User: How can a small protein hold on to a surface where exposed hydrophobic side chains lie among charged groups and loop backbone that need polar partners? The target is a bacterial serine/threonine protein kinase, possibly just one domain of it, and the binder is a 63-residue minibinder.

Target sequence: MQLHEHFKRSEFQCKCGCGFDTVDAELLYVLIKLRAEFNAVVHIYSGSRCRIHNGNIDGSEKSLHLIGRAADVAVEGVHPDIIADYFEDHYPQMYGIGRYVGRTHIDTRKNQARWDYRVKQ

Starting binder: QKYFYVFKNYDYKKGRSIMPSKKNLKRQLKYIKEGLEAVKKSDDEEIEELFEEVVKFFEEELQ

Reply: It has to cover the hydrophobic groups while compensating polar ones for the water they lose. The starting binder lays two helices across the target's Phe20, Leu64, Leu66 and Ile67, while a loop near its N-terminus forms backbone hydrogen bonds with target Val23 and Ala25. All structures and binding outcomes here are computed, not measured. Each variant is compared with the template, the best design so far.

User: What does S42Y do?

Reply: Binder Ser42, in the first helix, rests against target Lys62. With tyrosine there, predicted binding is greatly reduced. No reliable bound arrangement emerges, so the cause is an inference: the ring may be too large for the space beside that target loop.

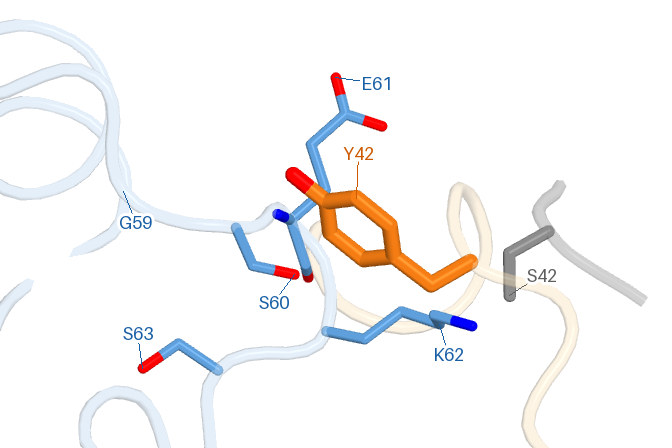
S42Y near target residues Gly59 to Ser63, with the old side chain gray, the new one orange and target residues blue. Throughout, dashed lines are the polar contacts of just the one model drawn; the text goes by what most predictions agree on, which may be fewer bonds.

User: What about F7Y together with E34Q?

Reply: The backbone of binder Phe7, in the early loop, hydrogen-bonds to target Arg9, and Glu34 in the first helix lies against target Arg51. The pair ranks far worse, and its placement on the target is uncertain. Losing a negative charge beside an arginine could matter, but the two substitutions cannot be separated.

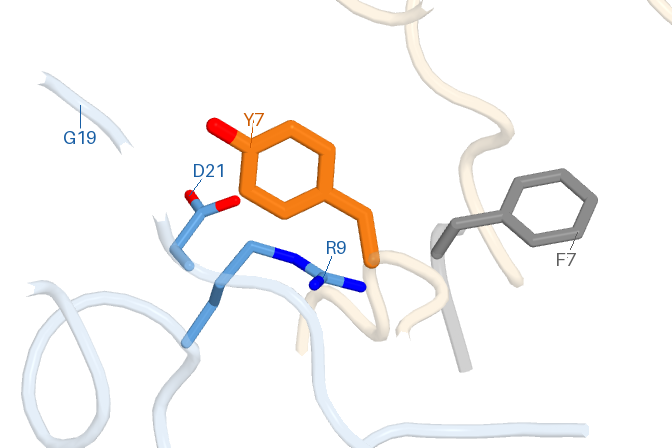
F7Y with target Arg9, Gly19 and Asp21.

User: And E34L on its own?

Reply: This replaces the same glutamate beside target Arg51, and it is predicted to impair binding. The binder docks differently, with Leu34 against target Tyr29. The acid may help set the original orientation, whereas a hydrophobic side chain favors another patch.

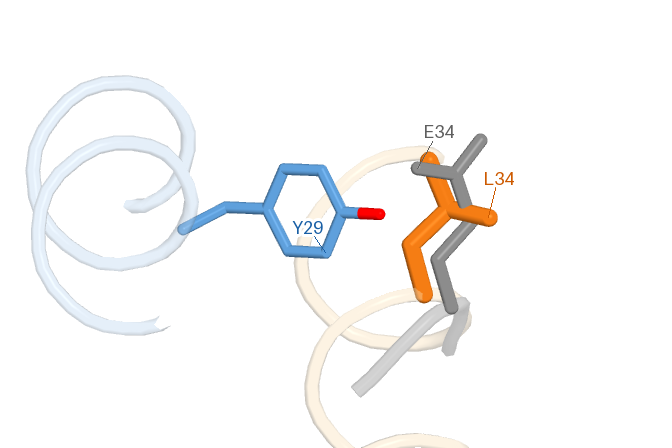
E34L with target Tyr29.

User: How does N9V fare?

Reply: Asn9, on the binder's first strand, hydrogen-bonds to target Arg9. Predicted affinity is lower with valine. Val9 touches target Met1 instead, and a few contacts change along the helices. Its side chain cannot accept a hydrogen bond, so the loss of a polar partner for the arginine is a plausible cause.

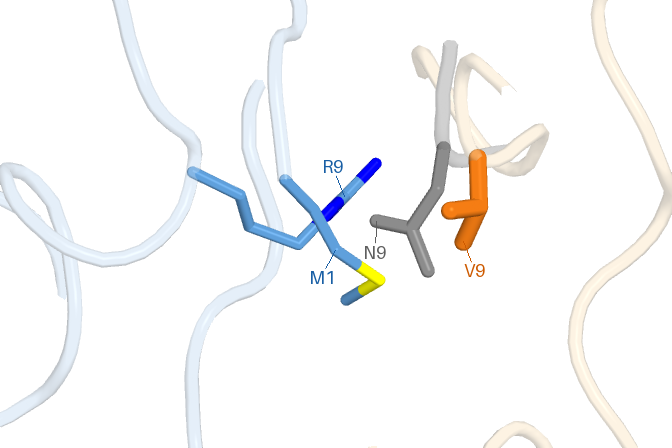
N9V with target Met1 and Arg9.

User: Suppose Y5L and Y12F are combined?

Reply: Both are binder loop residues: Tyr5 lies against target Asp24 and Arg69, hydrogen-bonding to the latter, while Tyr12 only grazes target His4 and Glu5. The variant ranks worse. Leu5 finds no lasting partner, Phe12 meets target Ala25, and the binder shifts, losing its backbone bonds to target Val23 and Ala25. Either substitution might be unseating the early loop.

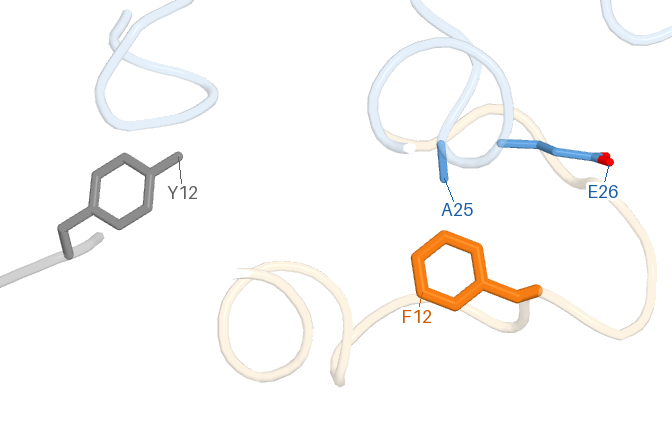
Y12F with target Ala25 and Glu26.

User: What happens with Y12F alone?

Reply: Only a hydroxyl is removed, from the ring that grazes target His4 and Glu5. Predicted binding is reduced. Phe12 makes no consistent contact, and the binder again shifts, breaking the backbone bond between its Phe4 and target Ala25. The hydroxyl may help position this region despite its slight contact with the target.

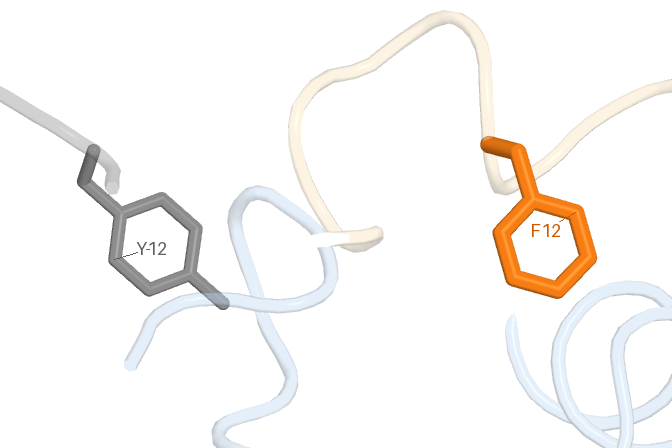
Y12F, with no target residue close enough to be drawn.

User: What does Q1D do at the N-terminus?

Reply: Binder Gln1 has no persistent contact with the target. The aspartate variant ranks far worse and cannot be placed with confidence. It adds a negative charge, but the contacts do not explain the result.

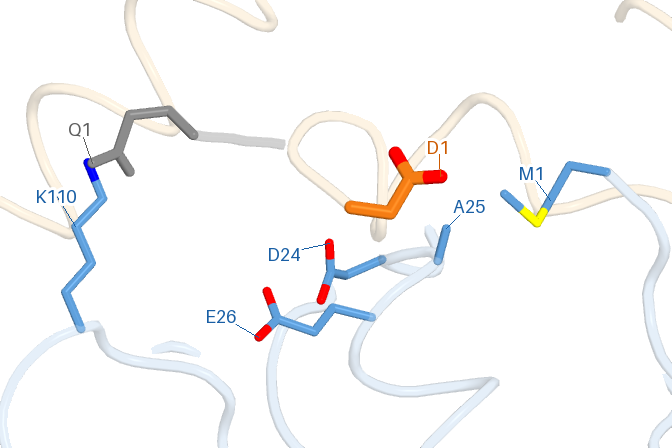
Q1D with target Met1, Asp24, Ala25, Glu26 and Lys110.

User: How about V6I with I32L?

Reply: Binder Val6 nestles against target Leu3 and Ala25, and its backbone bonds to target Arg9 and Val23. Ile32, in the first helix, covers target Phe20 and Ile67. Predicted affinity is much lower for the pair, with no dependable complex to inspect. Both substitutions preserve hydrophobic character, which suggests that shape matters at one or both sites.

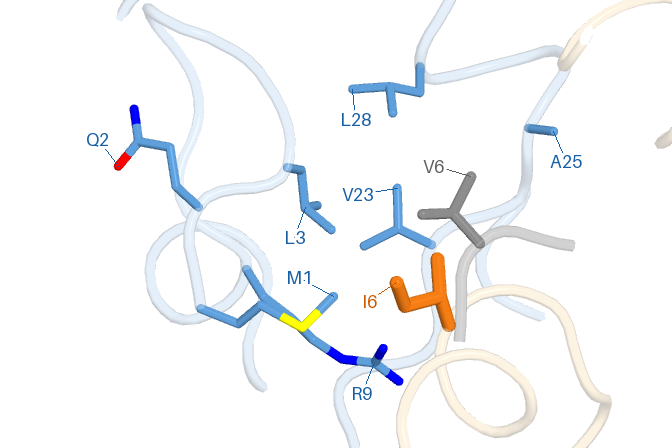
V6I with target Leu3, Arg9, Val23, Ala25 and Leu28.

User: And E34Y?

Reply: Here a ring replaces the binder glutamate next to target Arg51. Predicted binding is sharply reduced. Like leucine, Tyr34 meets target Tyr29 in a different docking arrangement. Every replacement so far at this position removes the acid, consistent with a role for its charge near the arginine.

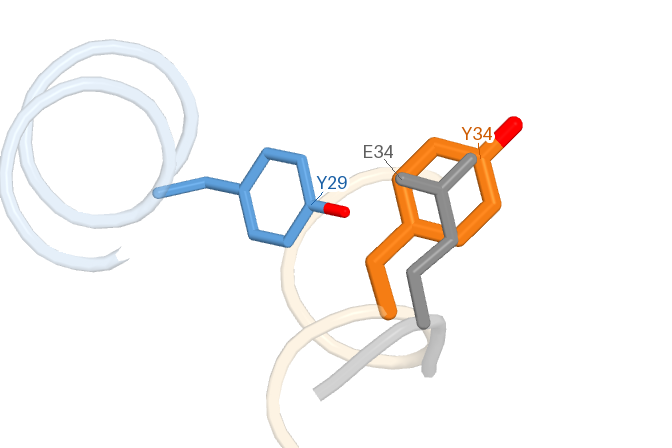
E34Y with target Tyr29.

User: What is the effect of I32K?

Reply: Binder Ile32 sits on the hydrophobic target pair Phe20 and Ile67. Lysine is predicted to impair binding severely, and no trustworthy pose results. A likely reason is the cost of burying a charge against side chains that cannot compensate for it.

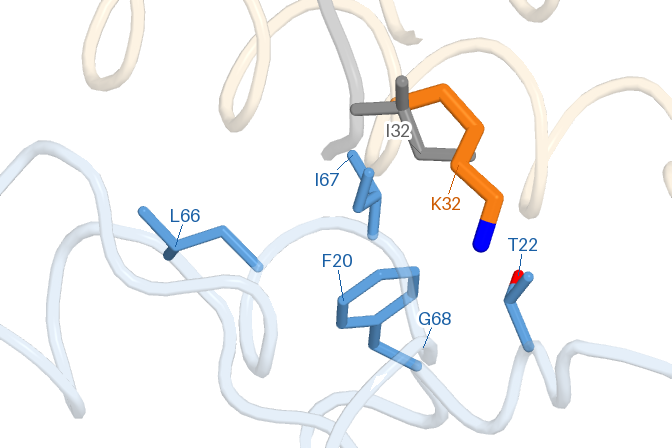
I32K with target Phe20, Thr22, Leu66 and Ile67.

User: What about S42E?

Reply: This returns to the binder serine touching target Lys62. The variant ranks far worse, so the starting design remains the template. Glutamate could in principle pair with the lysine, but no well-defined complex appears. Taken with the tyrosine result, this suggests that the position has little room.

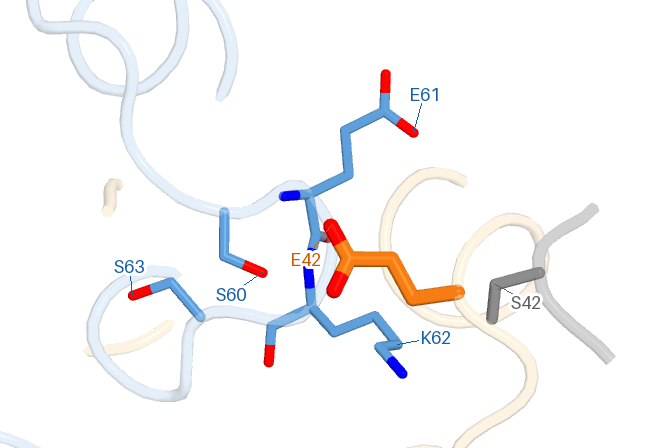
S42E with target Ser60, Glu61, Lys62 and Ser63.

User: How do N9D and Y31H do together?

Reply: Binder Asn9 hydrogen-bonds to target Arg9, and Tyr31 in the first helix leans on target Phe20 and Cys50. Predicted binding is improved, and this variant becomes the template. Asp9 forms a salt bridge with Arg9 and touches target Met1, although binder Phe7 loses its backbone bond to that arginine. His31 keeps the tyrosine's partners and adds target Cys18. The charge pair, the fit of the smaller ring, or both could account for the gain.

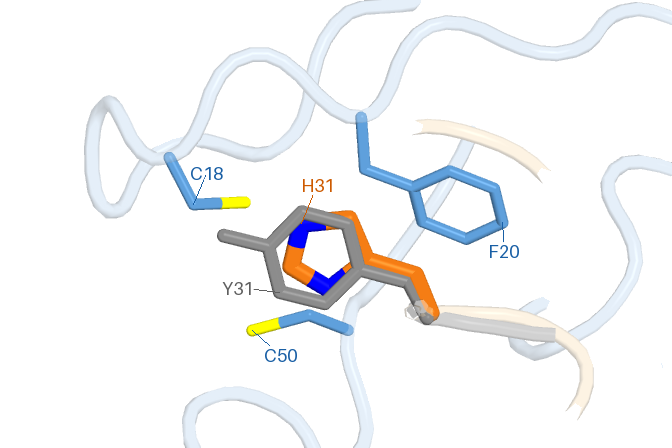
Y31H with target Cys18, Phe20 and Cys50.

User: What does V6T do on that template?

Reply: Binder Val6 contacts target Leu3 and Ala25, with backbone bonds to target Arg9 and Val23. Predicted binding is essentially unchanged, and valine stays. Thr6 retains those bonds and the Ala25 contact, loses Leu3, and adds a hydrogen bond to the Val23 backbone. Threonine has nearly the same branched shape, and its new bond may offset the lost packing.

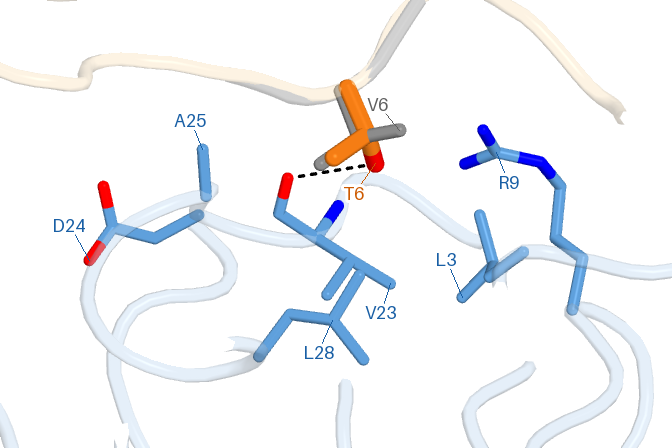
V6T with target Leu3, Arg9, Val23 and Ala25.

User: And Y10S with V39R?

Reply: Tyr10, on the binder's first strand, pairs backbone to backbone with target Gln2, while Val39 in the first helix brushes target Glu61 and Lys62. Predicted affinity is far lower, and the bound geometry is unresolved. Serine might support the strand less well, or arginine might crowd the target loop and repel its lysine.

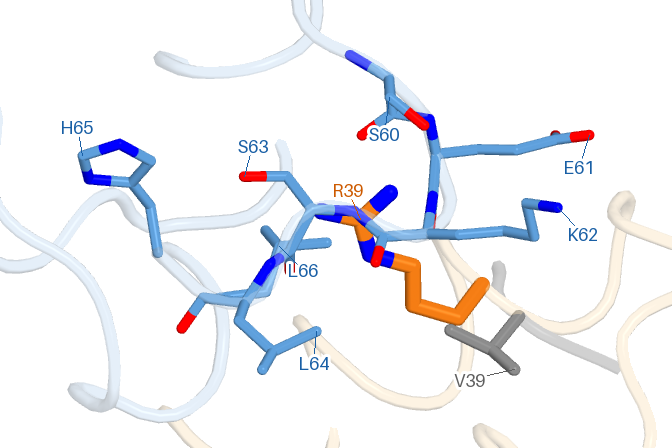
V39R with target residues Ser60 to Leu66.

User: What comes of D11W plus I47M?

Reply: Binder Asp11, on the first strand, touches target Met1, and Ile47 in the second helix lightly contacts target Lys62 and Leu64. This combination ranks worse. Met47 settles against Leu64, but Trp11 only skims target Arg9, and binder Tyr5 loses contacts with target Thr22, Val23 and Ile67. The cost may lie in a loosened N-terminal region, though neither substitution is isolated.

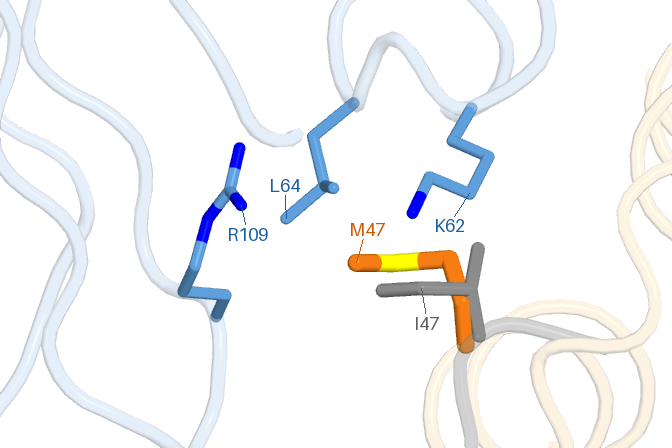
I47M with target Lys62, Leu64 and Arg109.

User: What about F4Y and D44E?

Reply: Binder Phe4 makes a backbone bond with target Ala25, and Asp44, in the loop between the helices, forms a salt bridge with target Lys62. Together the substitutions are predicted to impair binding. Tyr4 keeps its backbone bond, but Glu44 has no stable partner. Some contacts appear elsewhere, while binder Phe51 leaves target Leu66 and Ile67 and binder Glu46 loses its hydrogen bond to target Asn111. The longer acid may miss the geometry of the salt bridge, although Tyr4 could also contribute.

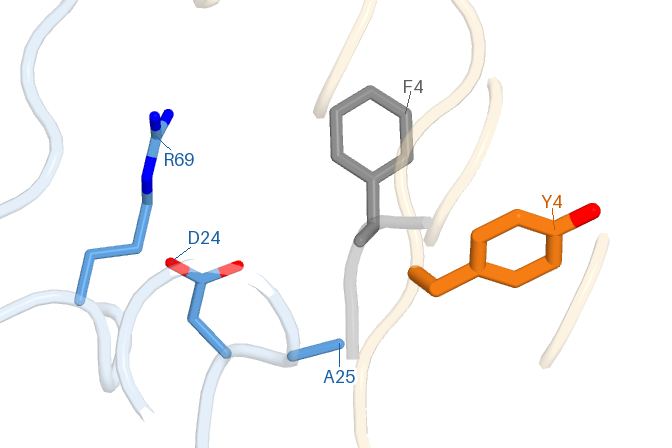
F4Y with target Asp24, Ala25 and Arg69.

User: How does V54A fare?

Reply: Val54, in the binder's second helix, rests on target Ile67. Predicted affinity is higher with alanine, which is carried into the template. Ala54 still touches Ile67, while binder Leu50 trades that residue for target Arg109 and Lys110. The smaller side chain may let the helix settle more comfortably, and alanine also favors helical structure more than valine does.

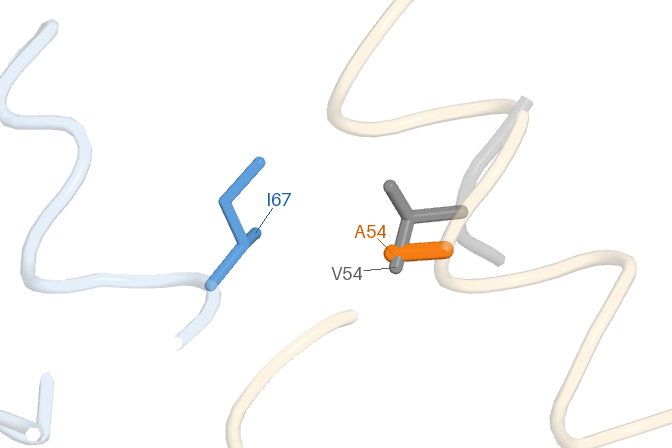
V54A with target Ile67.

User: And F7L?

Reply: In the current template, binder Phe7 makes only glancing contact with target Arg9. The leucine variant ranks better and becomes the template. Leu7 is just as marginal at the interface, while the distant binder Ile47 gains a contact with target Arg109. The local contacts do not explain the improvement, which may be indirect.

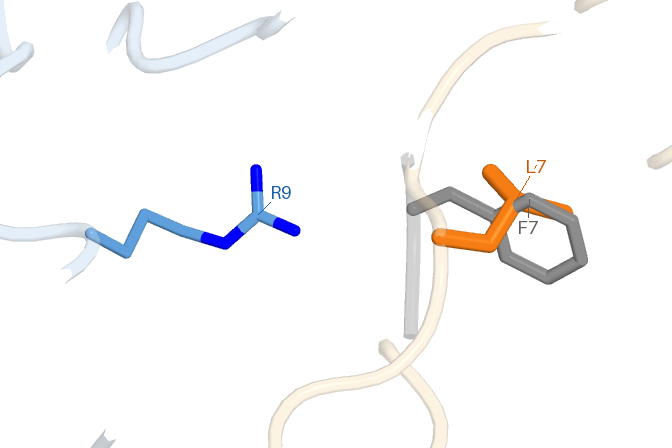
F7L with target Arg9.

User: What happens with Q28N and A38G?

Reply: Both lie in the binder's first helix. Gln28 touches target Phe20 and hydrogen-bonds to target Gly19, Asp21 and Thr22, while Ala38 sits against target Arg51. The variant ranks about the same, and the template is kept. Asn28 still bonds to Asp21 and lies against Phe20 and Thr22, but its other hydrogen bonds are gone. Gly38 scarcely reaches target Arg51 and Glu61, binder Lys41 comes near the like-charged Arg51, and binder Glu53 loses its salt bridge to target Lys110. The contacts leave it unclear why these changes cost so little.

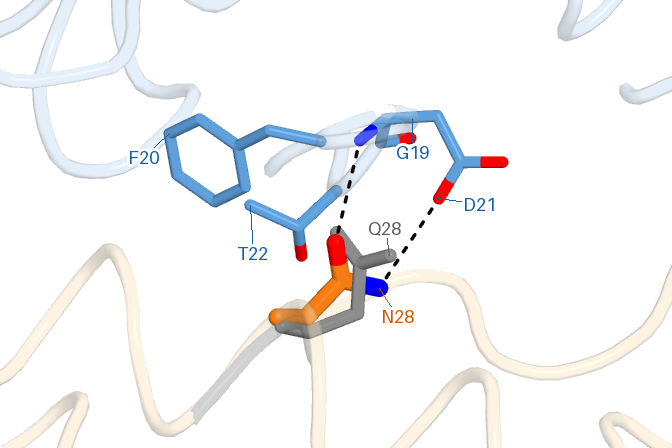
Q28N with target Gly19, Phe20, Asp21 and Thr22.

User: Which design is best overall?

Reply: It is the one carrying N9D, Y31H, V54A and F7L. It ranks far better than the start, and its interface is predicted with confidence.

Final binder: QKYFYVLKDYDYKKGRSIMPSKKNLKRQLKHIKEGLEAVKKSDDEEIEELFEEAVKFFEEELQ

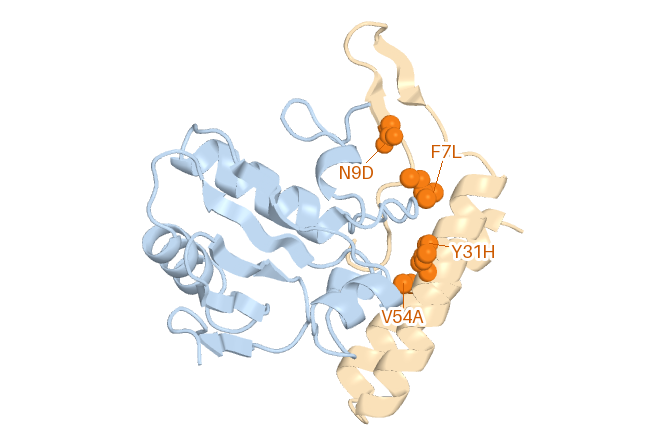
The whole final complex, with the target pale blue, the binder pale orange and side chains that differ from the start as orange spheres.

User: So what does this target want from a binder?

Reply: The predictions favor a hydrophobic center with well-placed acids around it. In the center, binder Ile32, Ile47, Leu50 and Phe51 cover target Phe20, Leu64, Leu66 and Ile67, with alanine preferred to valine at position 54. Around them, binder Asp9, Glu34 and Asp44 face target Arg9, Arg51 and Lys62, respectively. The support for Asp9 is shared with His31, which sits by target Cys18, Phe20 and Cys50.

They also favor an early loop that keeps its backbone bonded to the target, with a small branched residue, valine or threonine, at binder position 6, leucine over phenylalanine at 7, and tyrosine retained nearby at 12. Position 28 appears to accept either amide side chain facing target Asp21.

The changes to avoid, by these predictions, are larger side chains at binder position 42, lysine at 32, hydrophobic replacements at 9 or 34, and aspartate at the N-terminus.